Side-chain swaps in a minibinder against a YkgJ family protein

The binder covers a mostly helical surface of a YkgJ family cysteine cluster protein from Gammaproteobacteria, where hydrophobic side chains lie among charged ones. Every structure and outcome described here is a computed view of that interface, with no laboratory measurement behind it.

Target sequence: MIASDKDPTKTQGEALCKSCGLCCYAFHNLGLIADEEERNIVEAFGGKLFTNASGALSFSQPCPAYRGLCTVHPGHPASCQSYQCKLLKRVLQGGIPPEEALEVVTKLKVEVALIDSALKKTMGERIEIVDDYIANFLSQADDDKRMGNPELLLHFGVYKHMRKRYFDLSD

Starting binder: SEEFEFFKAIKKVAKKMTGPKDKKDVADILAAMINSDDDDEFINKLKRRAKSKKFSPRAKEMFRALRRLFEIDAAEEERRKRRR

The predicted pose of the binder on its target:
């Protein structure tokens, strides 16, 4: 018998993460691989392994198992199962109602979709994480392109603000 | 919620822009927000610029809206800490 199905806060947090995926395709994430079992799971879903700058084994983002949700859930790596972003920590601690947390996720995904749509003609379909896609556009745009599209800059700002406010593990 | 109403207001300011100074000043504010990792540093930089140089009307409106948003975020964070 699964005893943990009696903890509605934990169940709600797991449902939030399965449907969210922002740390899989939008935010820069360490993608750490702790052991051989996780390595095997990551390789099986097509993840690309590398050694990161601090010498730890990682896999590349965006995660190929994310397709609107995590397609390998609940068999996803133990490190992914144990990772808690700021929003998830708040849900698990009872500091934010789960329906408000879902609203945050939904609205941030809308902002990502607007950024993708606005940048597609200039940059092509996004193949990198959203953070890098934005950074790549900004590194290439001159002042006239930035000044000519303030609404796009607003979407970047809202995205970055919401990421920092709700997701980043801050000091 | 109330935070998302302020996002709508900020977007509305962006749509009101007319002329090159509005666009430049608003773009400068937004670029500073995007490039800042620390909300307090961002706001303090804008306060110093506002004192040393005139912003266009839309840039003043944008700065006030962003300041209001960050004040709401700080109040929300403080309230959440009290729920222990």
């Amino acid at each position: 018998m699964i005893a943990s199905d009696k903890d509605p806060t934990k169940t709600q947090g797991e449902a939030l993460c399965k449907s969210c995926g922002l740390c899989c395709y939008a935010f820069h994430n360490l993608g750490l691989i702790a052991d051989e079992e996780e390595r095997n799971i990551v390789e099986a879903f097509g993840g690309k392994l590398f050694t990161n700058a601090s010498g730890a084994l990682s896999f590349s983002q965006p995660c190929p198992a994310y397709r609107g949700l995590c397609t390998v859930h609940p068999g996803h790596p133990a490190s992914c199962q144990s990772y808690q972003c700021k929003l998830l920590k708040r849900v698990l601690q009872g500091g934010i109602p789960p329906e408000e947390a879902l609203e945050v996720v939904t609205k941030l995904k809308v902002e990502v979709a607007l950024i993708d749509s606005a940048l597609k003609k200039t940059m092509g379909e996004r193949i990198e994480i959203v953070d890098d896609y934005i950074a790549n556009f900004l590194s290439q745009a001159d002042d006239d392109k930035r000044m000519g599209n303030p609404e796009l800059l607003l979407h970047f700002g809202v995205y970055k603000h919401m990421r920092k406010r709700y997701f980043d593990l801050s000091d | 919620s109330e935070e998302f109403e302020f996002f709508k207001a900020i977007k509305k300011v962006a749509k009101k822009m007319t002329g090159p100074k509005d666009k430049k000043d608003v773009a400068d504010i937004l670029a500073a927000m995007i490039n800042s990792d620390d909300d307090d540093e961002f706001i303090n930089k804008l306060k110093r610029r506002a004192k040393s140089k005139k912003f266009s009307p839309r840039a003043k409106e944008m700065f006030r809206a962003l300041r209001r948003l960050f004040e709401i975020d700080a109040a929300e964070e403080e309230r959440r800490k009290r729920r222990r």

The binder has four helices and 84 residues, and every residue mentioned with a number above 84 belongs to the target. Each candidate is made from, and compared with, the best design so far, called the current lead.

1. What happens with p.Leu30Val and p.Asp73Ala? In binder helix 2, Leu30 rests on target Leu153 and Leu154, while Asp73 in helix 4 hydrogen-bonds to His161 and forms a salt bridge with Arg165. Predicted binding is about unchanged, so the starting design stays. Val30 keeps only Leu153, and Ala73 only a packing contact with Arg165. New salt bridges, from binder Glu77 to Arg90 and binder Arg80 to Glu100, may offset the losses.

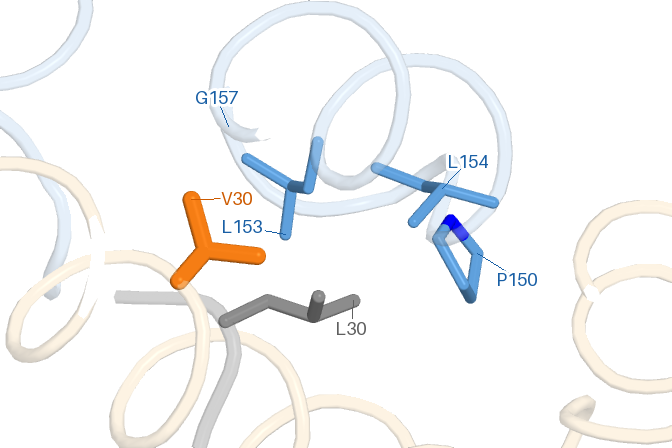
The p.Leu30Val swap near Pro150, Leu153 and Leu154, with the old side chain gray, the new one orange and target residues blue. These views use one predicted model apiece and draw its polar contacts as dashes; some don't hold up in repeat predictions, and the text doesn't count them.

2. How do p.Ser1Gln and p.Lys15Ile fare? The binder's terminal Ser1 grazes target Glu103 and Lys107, and Lys15 in helix 1 has no lasting target contact. The candidate underperforms in silico and is dropped. It cannot be placed reliably on the target, and the old contacts do not explain why.

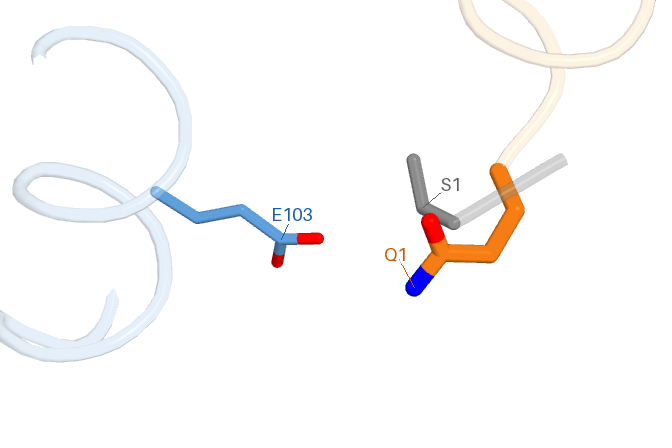
The p.Ser1Gln swap, shown with target Glu103.

3. What follows from p.Phe4Gln with p.Phe7Leu? Phe4, in the binder's opening loop, lies against Lys107 and Met162, while Phe7 in helix 1 covers Val158, His161 and Met162. The pair is predicted to impair binding and is not kept. No dependable bound arrangement emerges, perhaps because neither replacement offers the broad nonpolar face of an aromatic ring.

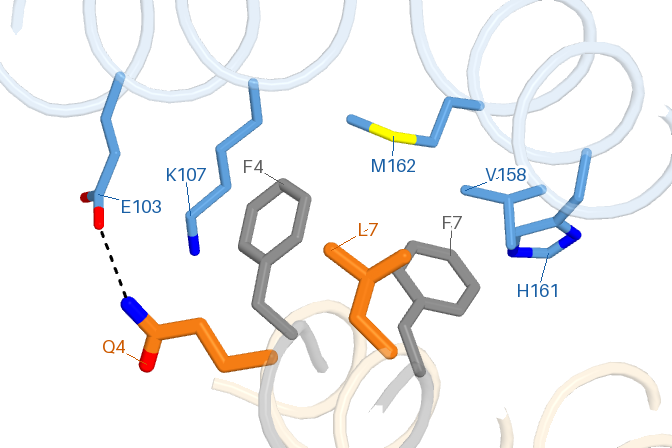
The p.Phe4Gln and p.Phe7Leu swaps with target Lys107, Val158, His161 and Met162.

4. What do p.Ile10Leu and p.Asp28Glu do? Ile10 in helix 1 touches target Leu154, whereas Asp28 in helix 2 has no steady target partner. This candidate outperforms the starting design by a wide margin in silico and becomes the current lead. Leu10 still meets Leu154, and Glu28 just brushes Met147. Leucine and glutamate generally suit helices better than the residues they replace, which may help, but the contacts explain little and neither swap can be credited alone.

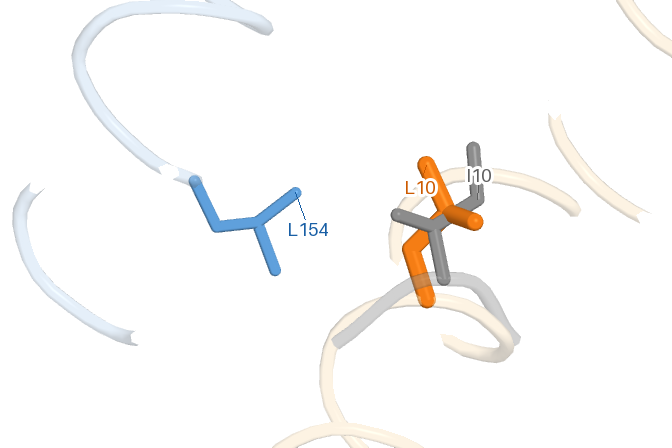
The p.Ile10Leu swap beside target Leu154.

5. How does p.Leu30Ile compare? In the current lead, Leu30 sits against target Pro150, Leu153 and Leu154. The swap is predicted to impair binding severely, so leucine stays. The model finds no convincing placement for this binder. Isoleucine is the same size but branches nearer the backbone, suggesting that shape matters here, although similarly branched valine is tolerated in candidate 1, in a different background.

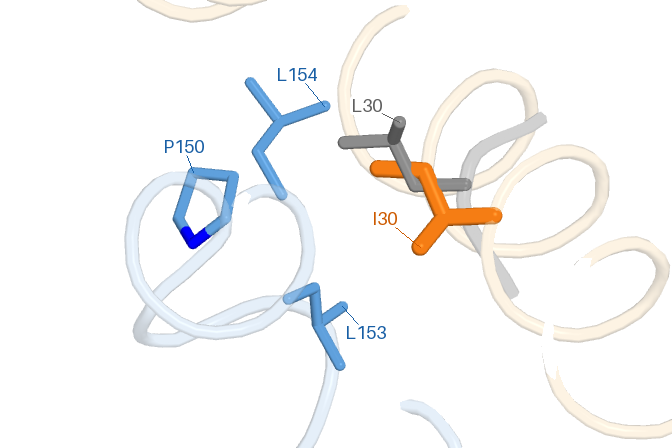
The p.Leu30Ile swap with target Pro150, Leu153 and Leu154.

6. What comes of p.Lys24Arg and p.Asp37Lys? Lys24 in helix 2 skims target Met147, while the loop residue Asp37 forms a salt bridge with Lys160 and a backbone hydrogen bond with Lys164. Together they are predicted to improve binding, and both are carried forward. Arg24 gains a salt bridge to Asp144, whereas Lys37 only grazes Lys164. The new charge pair may outweigh the lost one, though the two effects are not separated.

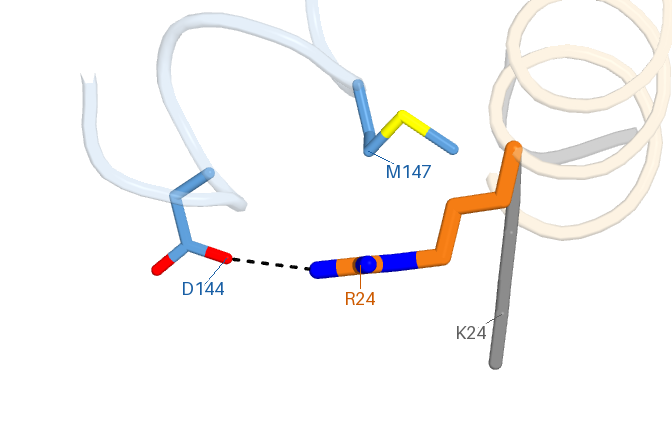
The p.Lys24Arg swap near target Asp144 and Met147.

7. What is the effect of p.Phe4Leu plus p.Leu30Ala? Binder Phe4 now contacts Glu103, Val104, Lys107 and Met162, and Leu30 spans Pro150, Leu153 and Leu154. In silico, the candidate underperforms badly and is set aside. Leu4 retains only Lys107, and Ala30 only Leu153. Shrinking both side chains probably leaves two separate patches loosely packed.

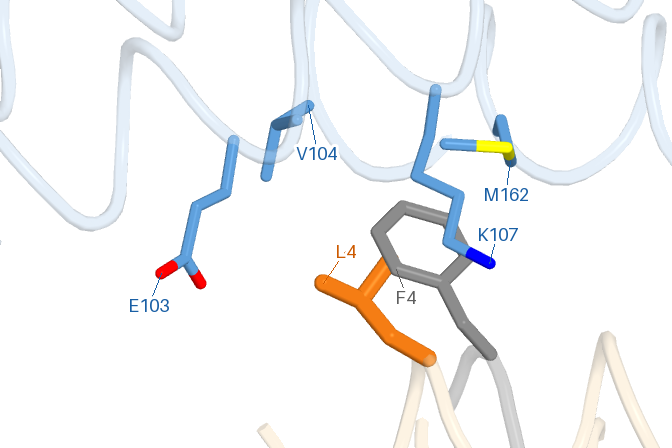
The p.Phe4Leu swap with target Glu103, Val104, Lys107 and Met162.

8. How does the opening loop respond to p.Glu3Lys and p.Phe4Gln? Glu3 pairs with target Arg165 and hydrogen-bonds to Tyr166, while Phe4 lies on Glu103, Val104, Lys107 and Met162. These swaps are predicted to impair binding greatly, and neither is kept. Lys3 preserves the hydrogen bond but brings positive charge close to Arg165, and Gln4 has no stable target contact. Repulsion and lost packing may both contribute.

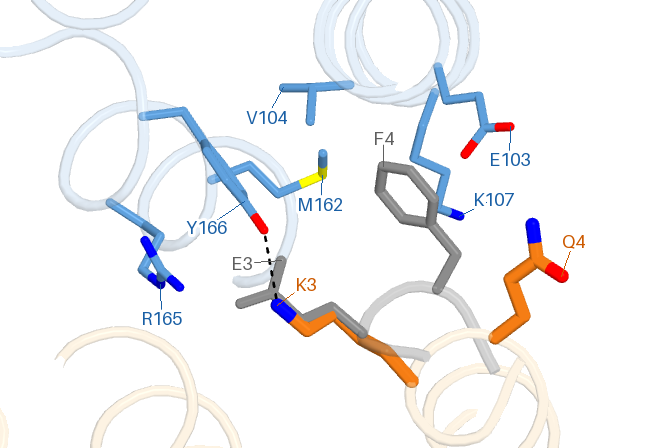
The p.Glu3Lys and p.Phe4Gln swaps with target Lys107, Met162, Arg165 and Tyr166.

9. Where do p.Arg24Met and p.Lys37Met leave the design? Binder Arg24 forms the salt bridge to Asp144, and Lys37 lightly touches Lys164. The candidate strongly underperforms the current lead in silico and is discarded. Its position on the target is uncertain, but uncharged methionine cannot form a salt bridge, so losing the Asp144 pairing is a plausible cause.

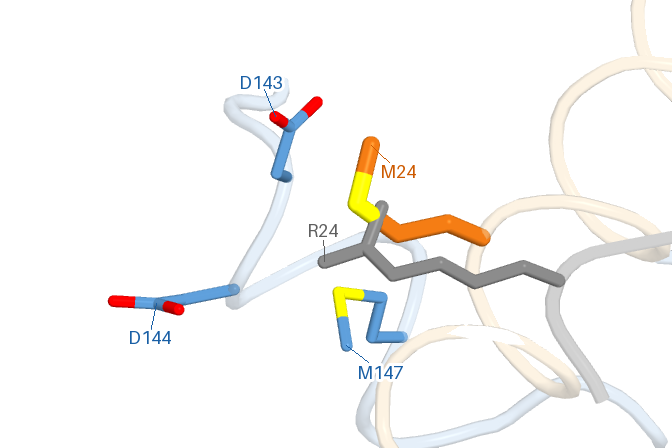
The p.Arg24Met swap with target Asp143, Asp144 and Met147.

10. What does the charge reversal p.Arg80Glu bring? Arg80 in helix 4 leans on target Arg90, close to the positive charges of both Arg90 and Arg165. The swap is predicted to improve binding and joins the current lead. Glu80 forms salt bridges with both arginines and touches Ile96, while elsewhere binder Phe6 gains contact with His161 and Met162. Turning repulsion into attraction likely outweighs the cost of lying near the target's negative Glu100.

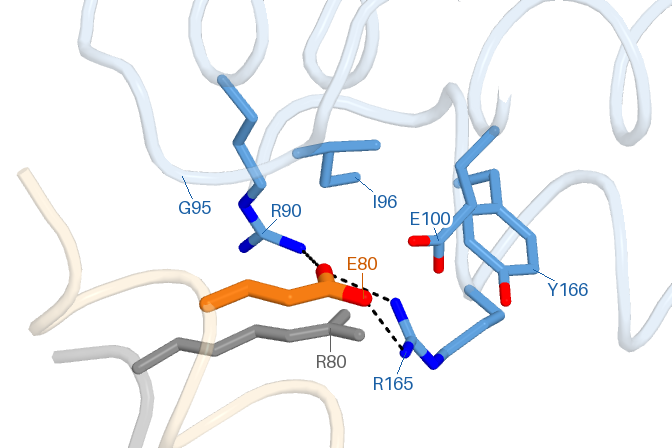
The p.Arg80Glu swap among target Arg90, Ile96, Glu100 and Arg165.

11. What about p.Glu80Ser at the same position? Glu80 bridges target Arg90 and Arg165 and rests on Ile96. Serine underperforms glutamate in silico, so Glu80 remains. Ser80 scarcely reaches Arg90 and Gly95, which suggests that the acidic side chain contributes real attraction beyond simply removing a positive charge.

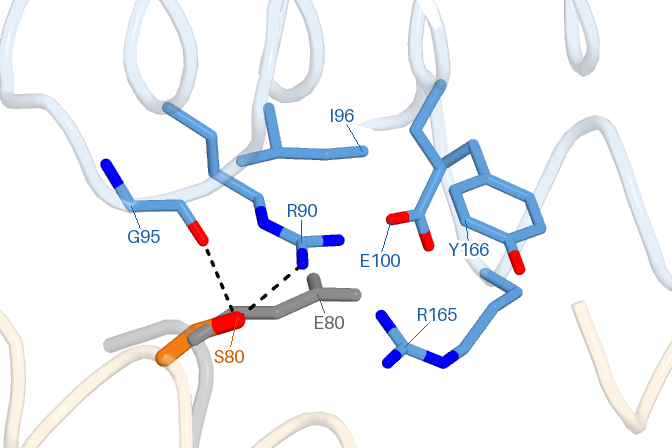
The p.Glu80Ser swap with target Arg90, Gly95, Ile96 and Arg165.

12. How does p.Leu30Ile behave alongside p.Ser36Gln? Binder Leu30 contacts Pro150, Leu153 and Leu154, and Ser36, in the loop after helix 2, grazes Lys164. The combination underperforms heavily in silico and is dropped. Ile30 keeps the two leucines but loses Pro150, while Gln36 stays in marginal contact with Lys164. Since p.Leu30Ile alone causes a large drop, it probably accounts for this one.

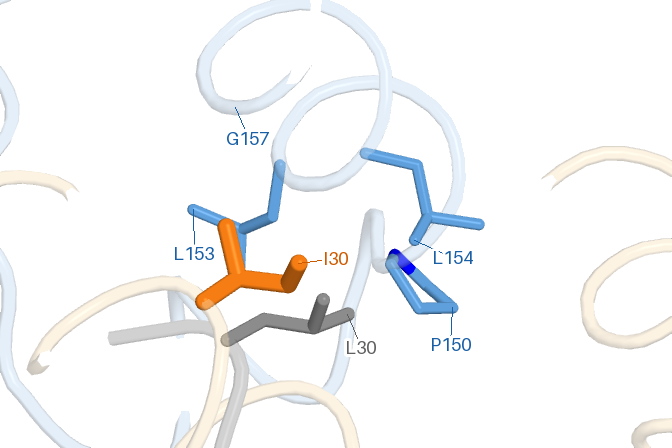
The p.Leu30Ile swap near target Pro150, Leu153, Leu154 and Gly157.

13. What changes with p.Met33Thr? Met33 in helix 2 lies over target Gly157 and His161. Threonine is predicted to impair binding and is not adopted. Thr33 makes no lasting target contact, and the binder shifts. Glycine has no side chain, so a long, flexible methionine likely fills space above it that threonine cannot reach.

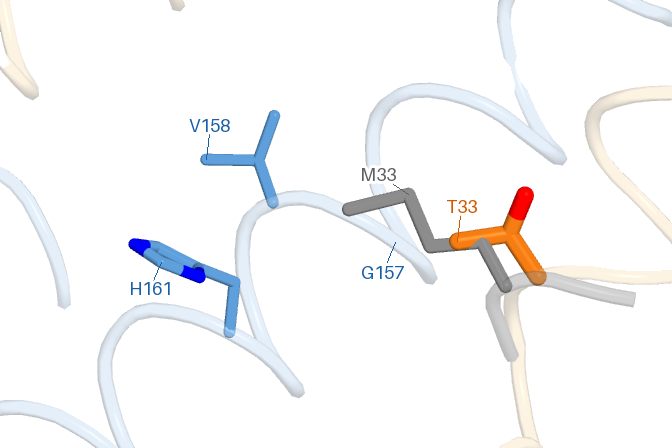
The p.Met33Thr swap with target Gly157, Val158 and His161.

14. How does a candidate with p.Phe4Met and p.Ile34Arg do? Phe4 now touches Lys107, Leu108 and Met162, while Ile34 in helix 2 nestles against Leu153, Phe156 and Lys160. It underperforms in silico, leaving the current lead in place. The binder adopts a different pose, with Met4 lacking a steady partner and Arg34 touching Leu138 and hydrogen-bonding to its backbone. Losing the ring and adding charge at a largely nonpolar patch may both disfavor the earlier arrangement.

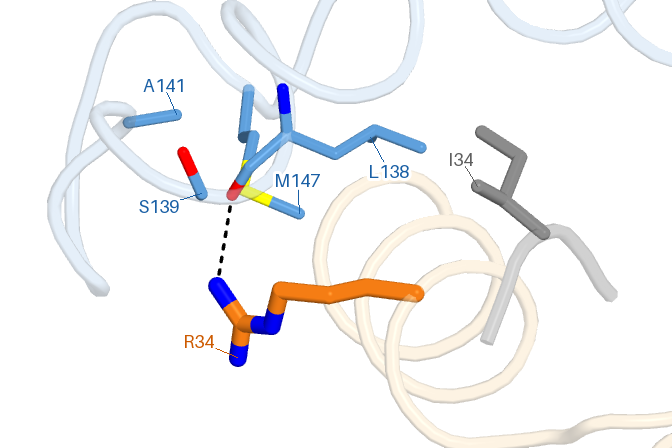
The p.Ile34Arg swap with target Leu138, Ser139, Ala141 and Met147, the old binder overlaid on the new pose.

15. What results from p.Glu80Asp with p.Arg83Phe? Glu80 engages Arg90, Arg165 and Ile96, and Arg83 in the binder's tail hydrogen-bonds to the backbone of Gly95. The pair is predicted to impair binding and is left behind. Asp80 keeps both salt bridges but loses Ile96, while Phe83 lies on Gly94 and Gly95 without the hydrogen bond. Either the shorter reach or the missing bond could be responsible.

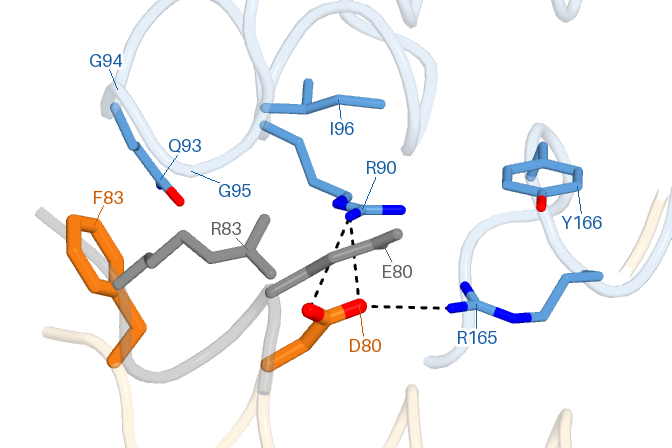
The p.Glu80Asp and p.Arg83Phe swaps with target Arg90, Gly94, Gly95, Ile96 and Arg165.

16. How does p.Phe70Ala affect the interface? Phe70 in helix 4 presses against target His161. The alanine version underperforms in silico, so phenylalanine is retained. Ala70 has no steady target contact, the binder shifts, and its Phe6 loses His161 and Met162. The Phe70 ring may help hold the binder in register around the histidine.

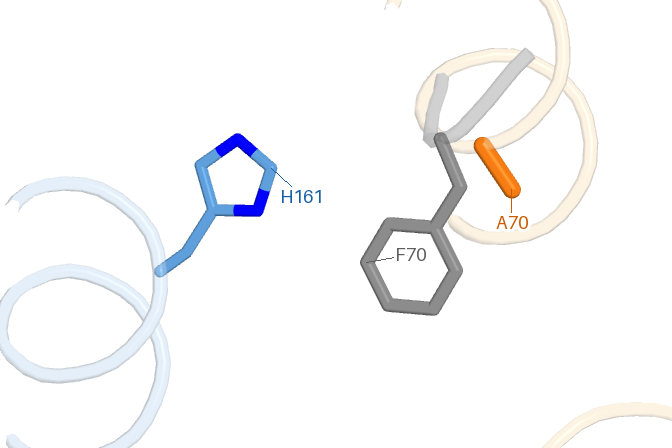
The p.Phe70Ala swap beside target His161.

17. What if p.Leu30Ala accompanies p.Phe70Ala? Leu30 covers target Pro150, Leu153 and Leu154, and Phe70 meets His161. This pair is predicted to impair binding sharply and is rejected. Ala30 reaches only Leu153, and Ala70 loses the histidine. The drop is larger than with p.Phe70Ala alone, suggesting that packing by Leu30 makes its own contribution.

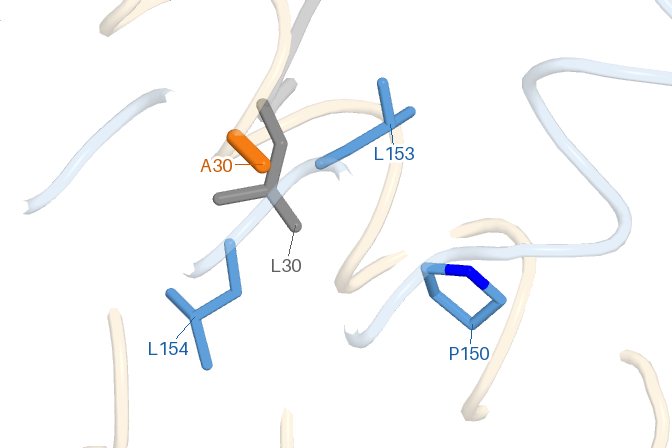
The p.Leu30Ala swap with target Pro150, Leu153 and Leu154.

18. What do p.Ser1Pro and p.Phe7Tyr produce? Binder Ser1 brushes Lys107, and Phe7 now rests on Leu154, His155 and Val158. The candidate roughly matches the current lead in silico and does not replace it. The pose shifts, with Pro1 touching Glu100 and Tyr7 contacting Val158, His161 and Met162. Tyr7 also hydrogen-bonds to His161, but binder Phe6 loses His161 and Met162, so gains and losses may cancel.

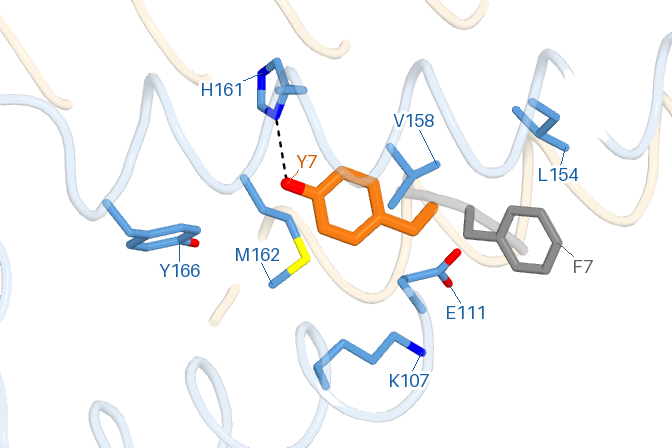
The p.Phe7Tyr swap with target Leu154, Val158, His161 and Met162.

The best design overall is candidate 10, which far outperforms the starting binder in silico and has a confidently predicted interface. It carries p.Ile10Leu, p.Lys24Arg, p.Asp28Glu, p.Asp37Lys and p.Arg80Glu.

Final binder: SEEFEFFKALKKVAKKMTGPKDKRDVAEILAAMINSKDDDEFINKLKRRAKSKKFSPRAKEMFRALRRLFEIDAAEEEREKRRR

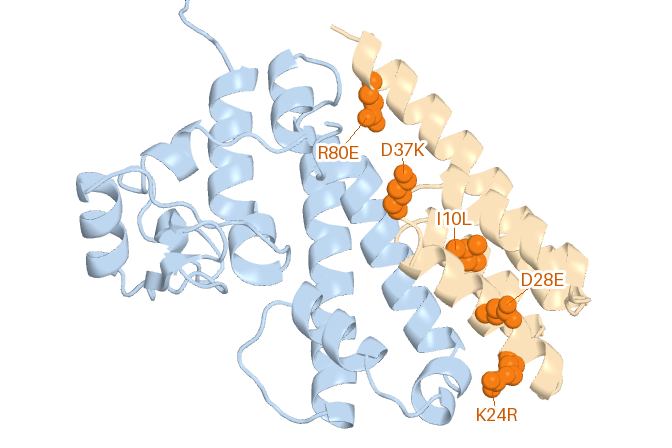
The whole final complex, with the target pale blue, the binder pale orange and side chains that differ from the start as orange spheres.

The predictions favor a binder that covers the target from Pro150 to Met162 with large nonpolar side chains. That means aromatic rings at binder positions 4, 6, 7 and 70, leucines at 10 and 30 against Leu154, methionine at 33 over Gly157, and isoleucine at 34 beside Leu153 and Phe156. Single swaps support Leu30, Met33 and Phe70 directly, while the others rest on paired swaps or modelled contacts.

Around this core, the predictions favor complementary charge, most clearly glutamate at 80 facing target Arg90 and Arg165, and more tentatively arginine at 24 near Asp144. They argue against trimming the core side chains, placing isoleucine at 30, shortening Glu80 to serine, or bringing positive charge up to the target's arginines.